Researcher: What surface does this antibody Fv cover on its target, a transferrin-binding protein-like solute binding protein from Paracoccus?

Target: MGLLEDWENAPYTTVSQMPQTGTATYRGVAMYGEGEVLSSAEMQANFANDSISGRLHNFQAQNGTPISGEVAIRNGVITGAEYSATLAGQLSAAGERASVSGTAYGDFSGRQAEIVDGSISAQVETSYGTEYVSGEMILKR

Starting design: VH: QVKLQQSGAEFVKAGASVKLSCKTSGYTNTGYKMHWVKQSPGQGLEWIGEIFMGDGETNYNQKFKGKATLTVDKSSSTAYMHLNSLTSEDSAVYYCTSELKRTYSWGQGTTVTVSS VL: DIELTQSPLSLPVSLGDQASISCTSSQSSLDENYFAEFHWYLQKPGQSPKLLIYTDSLRASGVPDRFSGSGSGTDFTLKISRVEAADLGIYFCSQIYGRLTTFGGGTKLEIK

The predicted pose of the binder on its target:
């Protein structure tokens, strides 16, 4: 069963269903733009203190351009059955270094918060200027 | 296919209350959100708040706290909005819109007309 | 309170024209710990609003590629590369910020 299908079929987690203690590690994928770039995603939630963090890594361009580097998911806060976080990192592609900053916002799904998703809004800054990128991610534990 | 059916038009006196309904069909479970939106003549859209159909948890626009109360009947897949202490400024079309995984389905709207 | 300001309020066009609608969010009431998500809607006469763009620039299912959204932070733009009769109506931007949804005042796209 694919991750996308699992996410689409999972109900939103209610606040009362959210774990109150413990940690969880979520792994999945992110898609940027209309799928021109993909990456791996991982996040770790600590439900005792309502924190969440992680990274976006293993970037792959559909046009074959190599991309190296990572983007950290930082300062994440869980509120109810949702979270918000900031993004920061460095990427390199086609000899160009890019500085990435942005935000992620998402929901937990499943009766035990088995799935977490995210909307990504990012600014990518190079020596040639600034580009804005939207993305979506889906992760499960 | 998800479908939303809203209750009929309301013609009420200032100071009264009204309870609007929004019935959904087409979802396989109650793990979705219902949003309520006001559209006044000559003004844009205003988000009133949201209710989680699964457990009735709510989140309100501060402007509408005390004015609007959102509830759900889980067994009938029906969301309700109660508006109290109506004034002419409450005359508007009120929409419900269901949301799951950033997919939205809209009701047809309910017109509320408040006479002074 | 977050306010969204759309410009222009009315946009008369000929069919086949490009159209550009802007939406600006107020920053004075925002905390850096709240993170925004922008949407665009079209409301045709006598109809409910319909989602066109979500998460700043992503097209909703069934939305043709002549619609594009761009921008971040406080300034967002919807562009229509070649206006068709089916595109006429009122366009609303909206912002989700701190679980608060705010709508813009609307831009009427109409034939000149």
């Amino acid at each position: 069963m694919g991750l996308l299908e699992d996410w689409e079929n999972a109900p939103y987690t209610t606040v009362s269903q959210m774990p109150q203690t413990g940690t969880a590690t979520y792994r999945g994928v992110a898609m940027y733009g209309e799928g021109e770039v993909l990456s791996s995603a991982e996040m770790q939630a600590n439900f005792a203190n309502d924190s969440i963090s992680g990274r976006l890594h293993n970037f792959q361009a559909q046009n074959g351009t190599p991309i190296s580097g990572e983007v950290a998911i930082r300062n994440g806060v869980i509120t109810g059955a949702e979270y918000s976080a900031t993004l920061a990192g460095q990427l390199s592609a086609a000899g160009e270094r890019a500085s990435v900053s942005g935000t992620a916002y998402g929901d937990f799904s499943g009766r035990q918060a088995e799935i977490v998703d995210g909307s990504i809004s990012a600014q990518v800054e190079t020596s040639y200027g600034t580009e804005y990128v939207s993305g979506e991610m889906i992760l499960k534990r | 296919q998800v479908k939303l059916q809203q209750s009929g038009a309301e013609f009420v006196k200032a100071g009264a209350s009204v309870k609007l309904s929004c019935k959904t069909s087409g979802y396989t479970n109650t793990g979705y959100k219902m949003h309520w939106v006001k559209q006044s003549p000559g003004q844009g859209l205003e988000w009133i708040g949201e209710i989680f159909m699964g457990d009735g948890e709510t989140n309100y626009n501060q402007k509408f706290k005390g004015k609007a109360t959102l509830t759900v009947d889980k067994s009938s897949s029906t969301a309700y909005m109660h508006l109290n202490s109506l004034t002419s400024e409450d005359s508007a079309v009120y929409y419900c819109t269901s949301e799951l995984k950033r997919t939205y389905s809209w009701g047809q709207g309910t017109t509320v007309t408040v006479s002074s | 309170d977050i306010e969204l300001t759309q410009s222009p309020l009315s946009l008369p066009v000929s069919l086949g024209d490009q159209a550009s609608i802007s939406c600006t969010s107020s920053q004075s009431s925002l905390d850096e710990n709240y993170f925004a998500e922008f949407h665009w809607y079209l409301q045709k006469p006598g109809q409910s609003p319909k989602l066109l763009i979500y998460t700043d620039s992503l097209r909703a299912s069934g939305v043709p590629d002549r619609f594009s959204g761009s921008g971040s932070g406080t300034d967002f733009t919807l562009k229509i590369s070649r206006v068709e009769a089916a595109d006429l109506g009122i366009y609303f931007c909206s912002q989700i910020y701190g679980r608060l949804t705010t709508f813009g005042g609307g831009t009427k796209l109409e034939i000149k």

Modeller: It covers a sheet face with acidic patches, plus a nearby helix and loop. The structures and binding outcomes here all come from computation rather than experiment. Numbering is sequential along each chain, and residues not marked heavy or light are the target's.

Researcher: Where do heavy Phe52Asp and light Phe35Gln together land relative to the start?

Modeller: Below it in predicted binding. In CDR-H2, heavy 52 trades a faint touch on Thr13 for one on Thr14. In CDR-L1, light Gln35 keeps Thr103 and adds Ser84 and Tyr105. Losing aromatic surface may outweigh that wider reach, so the start remains the working design.

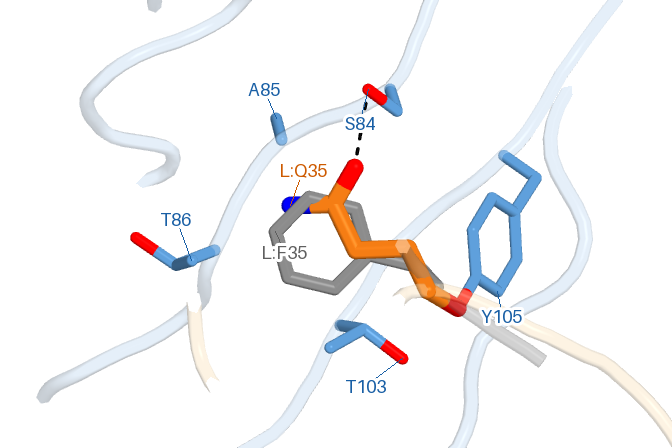
Light Phe35Gln near target Ser84, Thr103 and Tyr105, with the old side chain gray, the new one orange and target residues blue. Each close-up shows one of several predicted models, with close polar atoms joined by dashes; only those that persist from model to model count as bonds in the text.

Researcher: Is the variant with heavy Phe52Ser and light Arg59Tyr a stronger binder?

Modeller: No, it is predicted to be weaker. Heavy Ser52 makes no lasting contact, and light 59, in CDR-L2, gives up its salt bridge to Glu34. The lost charge pair is a plausible cause, though either edit could contribute.

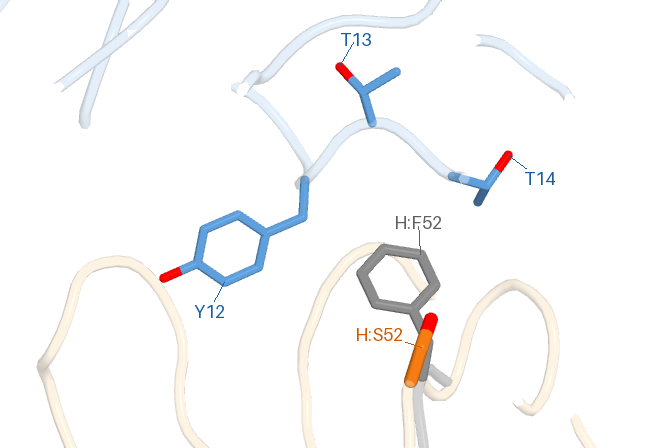
Heavy Phe52Ser near target Tyr12, Thr13 and Thr14.

Researcher: Can heavy Gly31Phe with heavy Tyr32Phe out-bind the working design?

Modeller: No, it falls short in the predictions. In CDR-H1, heavy Gly31 makes a backbone-to-backbone hydrogen bond with Tyr12; phenylalanine loses it and rests on Pro11. Heavy 32 only grazes Tyr12 either way. CDR-H3 also loses contacts with Tyr12 and Trp7, suggesting that added bulk displaces the loops.

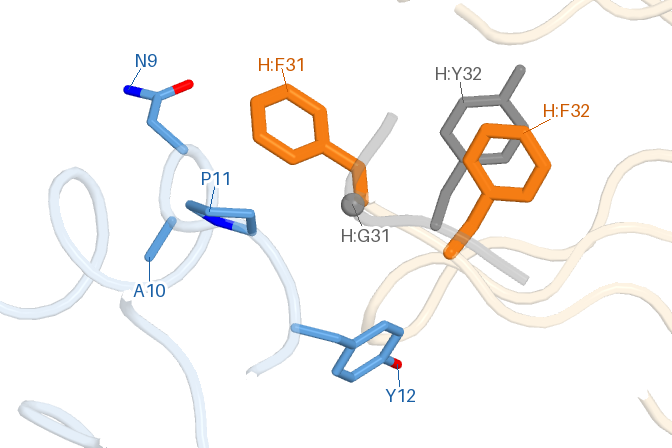
Heavy Gly31Phe and Tyr32Phe near target Pro11 and Tyr12.

Researcher: Does light Asp56Glu impair binding?

Modeller: No, predicted binding is left intact. Either acid at this CDR-L2 position hydrogen-bonds to Ser121, so the extra length seems tolerated. With no gain, the aspartate stays.

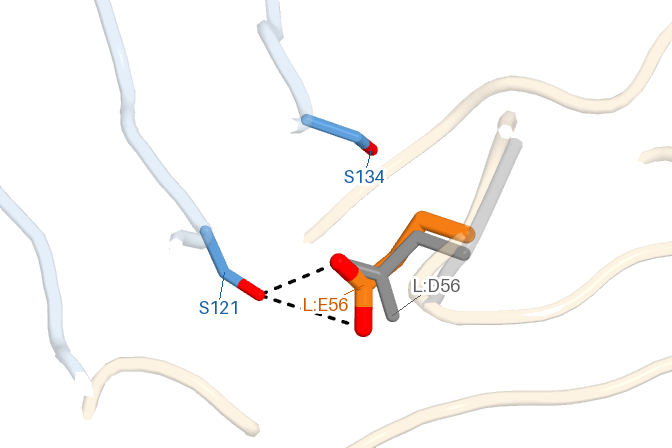
Light Asp56Glu near target Ser121 and Ser134.

Researcher: How does heavy Gly54Glu look for binding?

Modeller: Promising: predicted binding improves. The CDR-H2 glycine hardly reaches Thr14, whereas glutamate lies against it, probably filling unused space. This edit joins the working design.

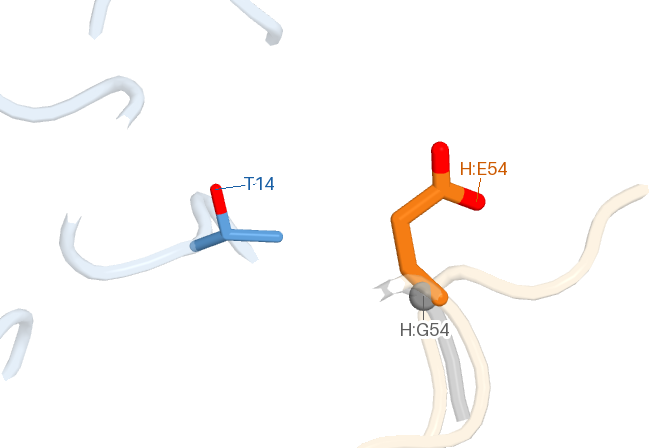
Heavy Gly54Glu near target Thr14.

Researcher: Are heavy Gly31Met and heavy Asp55Ser together favourable or unfavourable?

Modeller: Strongly unfavourable, as modelled. The original residues bond to the Tyr12 backbone and, from CDR-H2, rest against Thr14. The variant has no reliable placement on the target, so its contacts cannot be read.

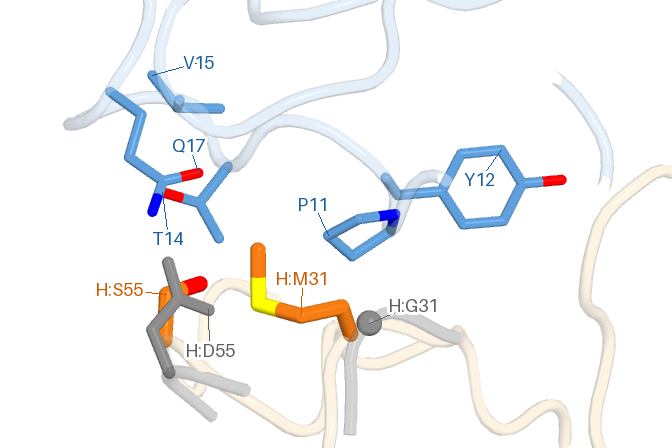
Heavy Gly31Met and Asp55Ser near target Pro11, Tyr12 and Thr14.

Researcher: Where does heavy Asp55Phe with light Tyr54Arg land?

Modeller: Far below the working design in predicted binding. Heavy Asp55 normally meets Thr14, while light Tyr54, a framework residue, lies against Glu136 and hydrogen-bonds to it. Arginine might seem to suit that acid, but the modelled complex is too uncertain to show any pairing.

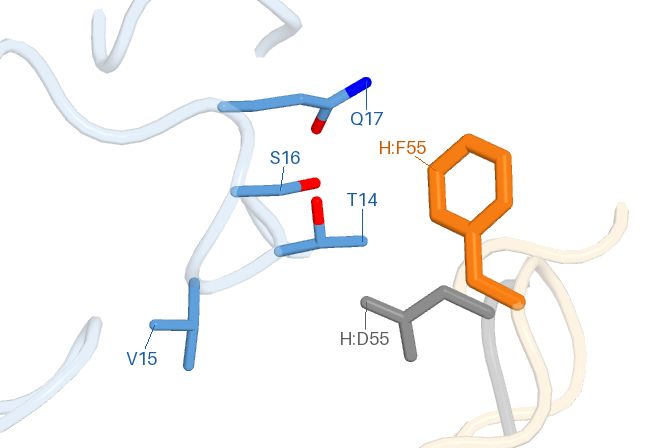
Heavy Asp55Phe near target Thr14, Val15 and Ser16.

Researcher: Do light Phe35Tyr and light Gly98Arg make a stronger binder?

Modeller: No, it is expected to bind about as well. Light Tyr35 spreads from Thr103 onto Ser84, Ala85 and Thr86. In CDR-L3, light Gly98 skims Tyr105, but arginine finds no stable partner. The broader contact brings no net benefit, and neither edit is kept.

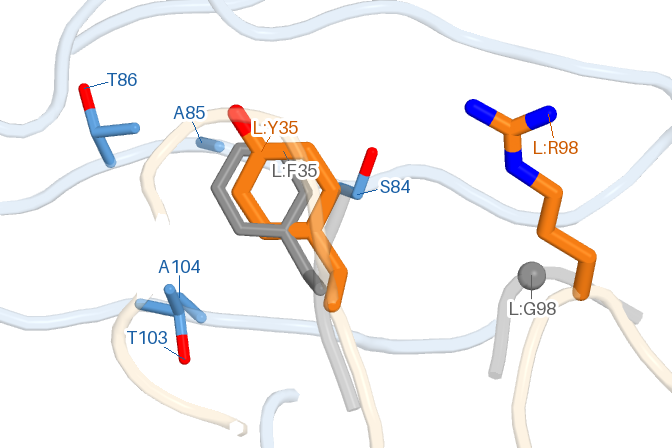
Light Phe35Tyr and Gly98Arg near target Ser84, Thr86 and Thr103.

Researcher: Can light Tyr54Asn with light Ile96Glu out-bind the working design?

Modeller: No, the prediction is a tie. Light Asn54 lets go of Glu136, and light 96, in CDR-L3, goes from no regular contact to brushing Tyr105. Light-chain hydrogen bonds to Ser119 and Ser134 vanish, while heavy Asp55 gains bonds to Thr14 and Ser16, perhaps compensating. Neither edit carries forward.

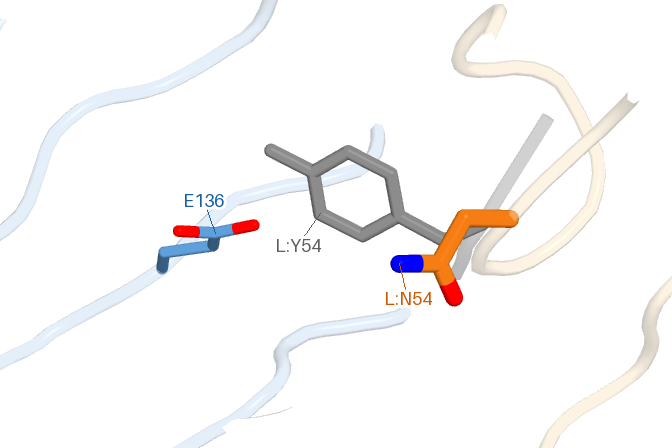
Light Tyr54Asn near target Glu136.

Researcher: Do heavy Gly31Leu and light Gly98Ile impair binding?

Modeller: Yes, predicted binding is badly impaired. Heavy Leu31 sits on Pro11 without the Tyr12 backbone bond, and heavy Glu99 stops pressing against Tyr12. Light Ile98 has no consistent contact. Every variant replacing heavy Gly31 has fared worse, which suggests a need for glycine, although each carries another edit.

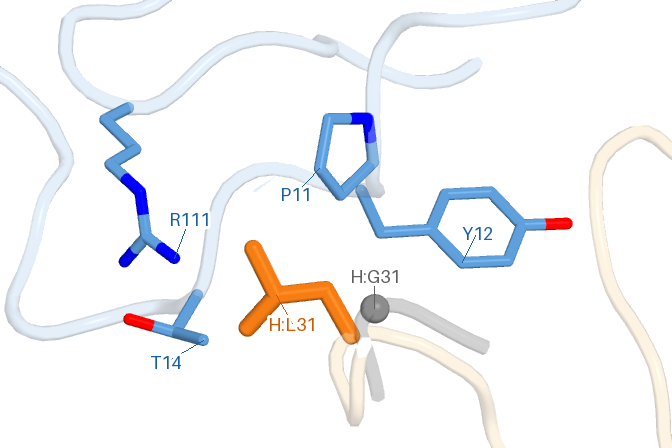
Heavy Gly31Leu near target Pro11 and Tyr12.

Researcher: How do heavy Lys33Arg and light Ala36Ser look?

Modeller: Promising, with better predicted binding. In the working design, heavy Lys33 of CDR-H1 lies against Tyr12 and pairs with Glu82. Arginine does the same and also pairs with Asp107, its broad guanidinium group being suited to spanning acids. Light 36, in CDR-L1, loses a marginal contact with Ser121. The arginine is the likelier contributor, but that is an inference, and both edits are kept.

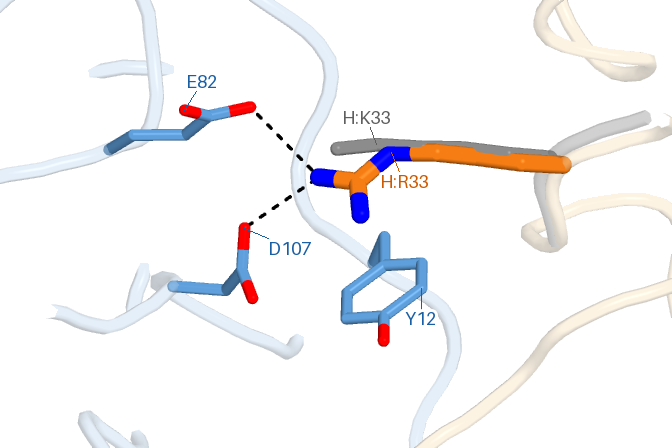
Heavy Lys33Arg near target Tyr12, Glu82 and Asp107.

Researcher: Are heavy Phe52Leu and heavy Leu100Lys favourable or unfavourable?

Modeller: Favourable in the predictions. Heavy Phe52 by now lies along Tyr12, Thr13 and Thr14; leucine keeps only Thr14. In CDR-H3, heavy 100 exchanges contact with Tyr12 for a hydrogen bond to the Asn9 backbone. Lysine may suit the exposed carbonyls at this helix end, though the edits' effects cannot be separated. Both enter the working design.

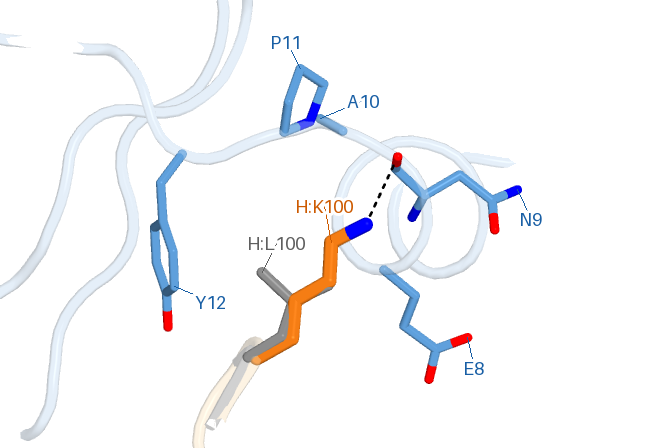
Heavy Leu100Lys near target Asn9 and Tyr12.

Researcher: Where does light Leu58Gly land?

Modeller: Below the working design, as computed. This CDR-L2 leucine covers Gly33 and Ser134, which glycine cannot do. Light Thr55 also loses its backbone bond to Ser134, and light Glu37 leaves Tyr105, so the leucine probably helps seat the light chain.

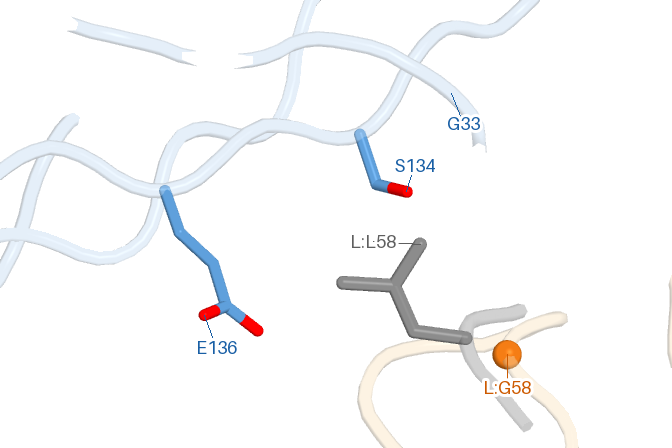
Light Leu58Gly near target Gly33 and Ser134.

Researcher: Is the heavy Asp55Ile variant a stronger binder?

Modeller: No, it is predicted to be much weaker. Isoleucine still meets Thr14, and although light Glu37 loses Tyr105, the contacts don't explain so large a drop. Aspartate may support the loop's shape or its polar surroundings, which would also fit the serine and phenylalanine results.

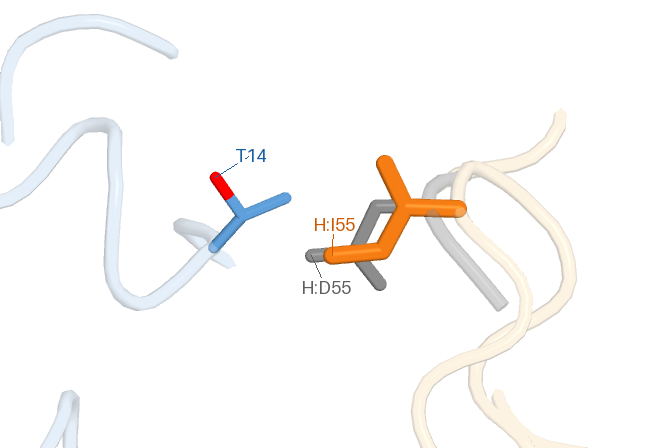
Heavy Asp55Ile near target Thr14.

Researcher: Can light Glu37Val out-bind the working design?

Modeller: No, they tie in predicted binding. Valine forfeits this CDR-L1 glutamate's hydrogen bonds to Tyr105 and Ser119. Meanwhile light Ser57 gains a backbone bond to Ser134 and light Leu58 reaches Gly135, possibly offsetting the loss. The glutamate stays.

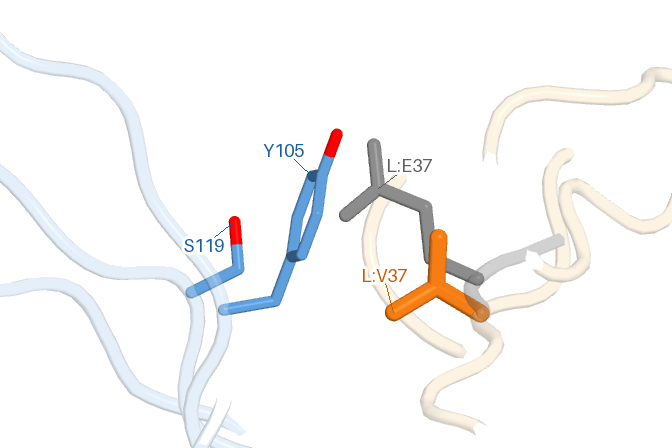
Light Glu37Val near target Tyr105 and Ser119.

Researcher: Do heavy Glu99Leu and light Tyr54Asn impair binding?

Modeller: Yes, severely in the predictions, and no trustworthy binding arrangement emerges. Heavy Glu99, in CDR-H3, normally hydrogen-bonds to Tyr12, which leucine's side chain cannot do, and light Tyr54 holds Glu136. Light Tyr54Asn was tolerated in an earlier round's pairing, so suspicion falls on heavy Glu99Leu, without proof.

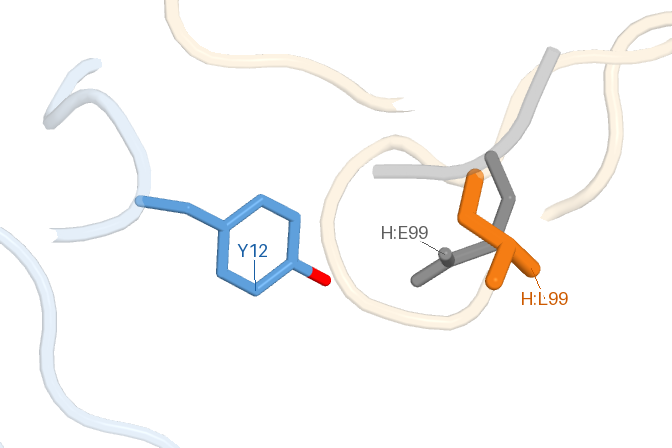
Heavy Glu99Leu near target Tyr12.

Researcher: Which design is best overall?

Modeller: The one carrying heavy Lys33Arg, Phe52Leu, Gly54Glu and Leu100Lys with light Ala36Ser. Its predicted binding is far better than the start's, and its interface is modelled confidently.

Final design: VH: QVKLQQSGAEFVKAGASVKLSCKTSGYTNTGYRMHWVKQSPGQGLEWIGEILMEDGETNYNQKFKGKATLTVDKSSSTAYMHLNSLTSEDSAVYYCTSEKKRTYSWGQGTTVTVSS VL: DIELTQSPLSLPVSLGDQASISCTSSQSSLDENYFSEFHWYLQKPGQSPKLLIYTDSLRASGVPDRFSGSGSGTDFTLKISRVEAADLGIYFCSQIYGRLTTFGGGTKLEIK

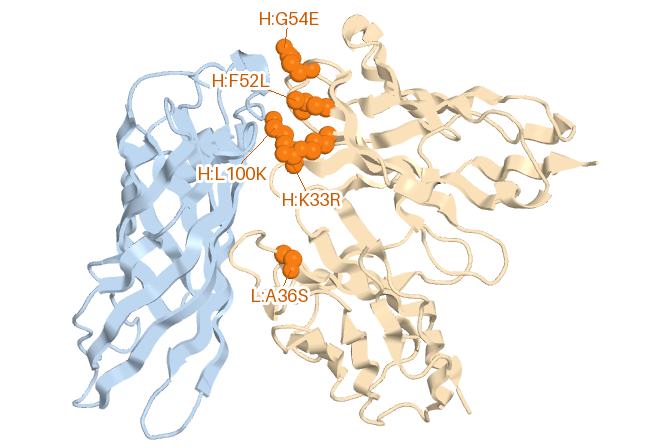
The whole final complex, with the target pale blue, the binder pale orange and side chains that differ from the start as orange spheres.

Researcher: What does this target want from a binder?

Modeller: The predictions favor a close fit around Tyr12: glycine at heavy 31 for the backbone bond, glutamate at heavy 99, and heavy Lys101 reaching Trp7, Ala10 and Ser109. Alongside, heavy Lys100 bonds to the Asn9 backbone. Thr14 is covered by heavy Leu52, Asp55 and Glu54, the last also pairing with Arg111 in the final design.

They favor positive side chains facing the acids: heavy Arg33 for Glu82 and Asp107, heavy Arg102 for Asp117, light Arg99 for Glu82 and light Arg59 for Glu34. On the sheet, they favor leucine at light 58 and accept either aromatic tried at light 35 and either acid at light 56.

The changes to avoid are bulk at heavy 31, replacing heavy Asp55, stripping light 58 to glycine and, more tentatively, a nonpolar residue at heavy 99.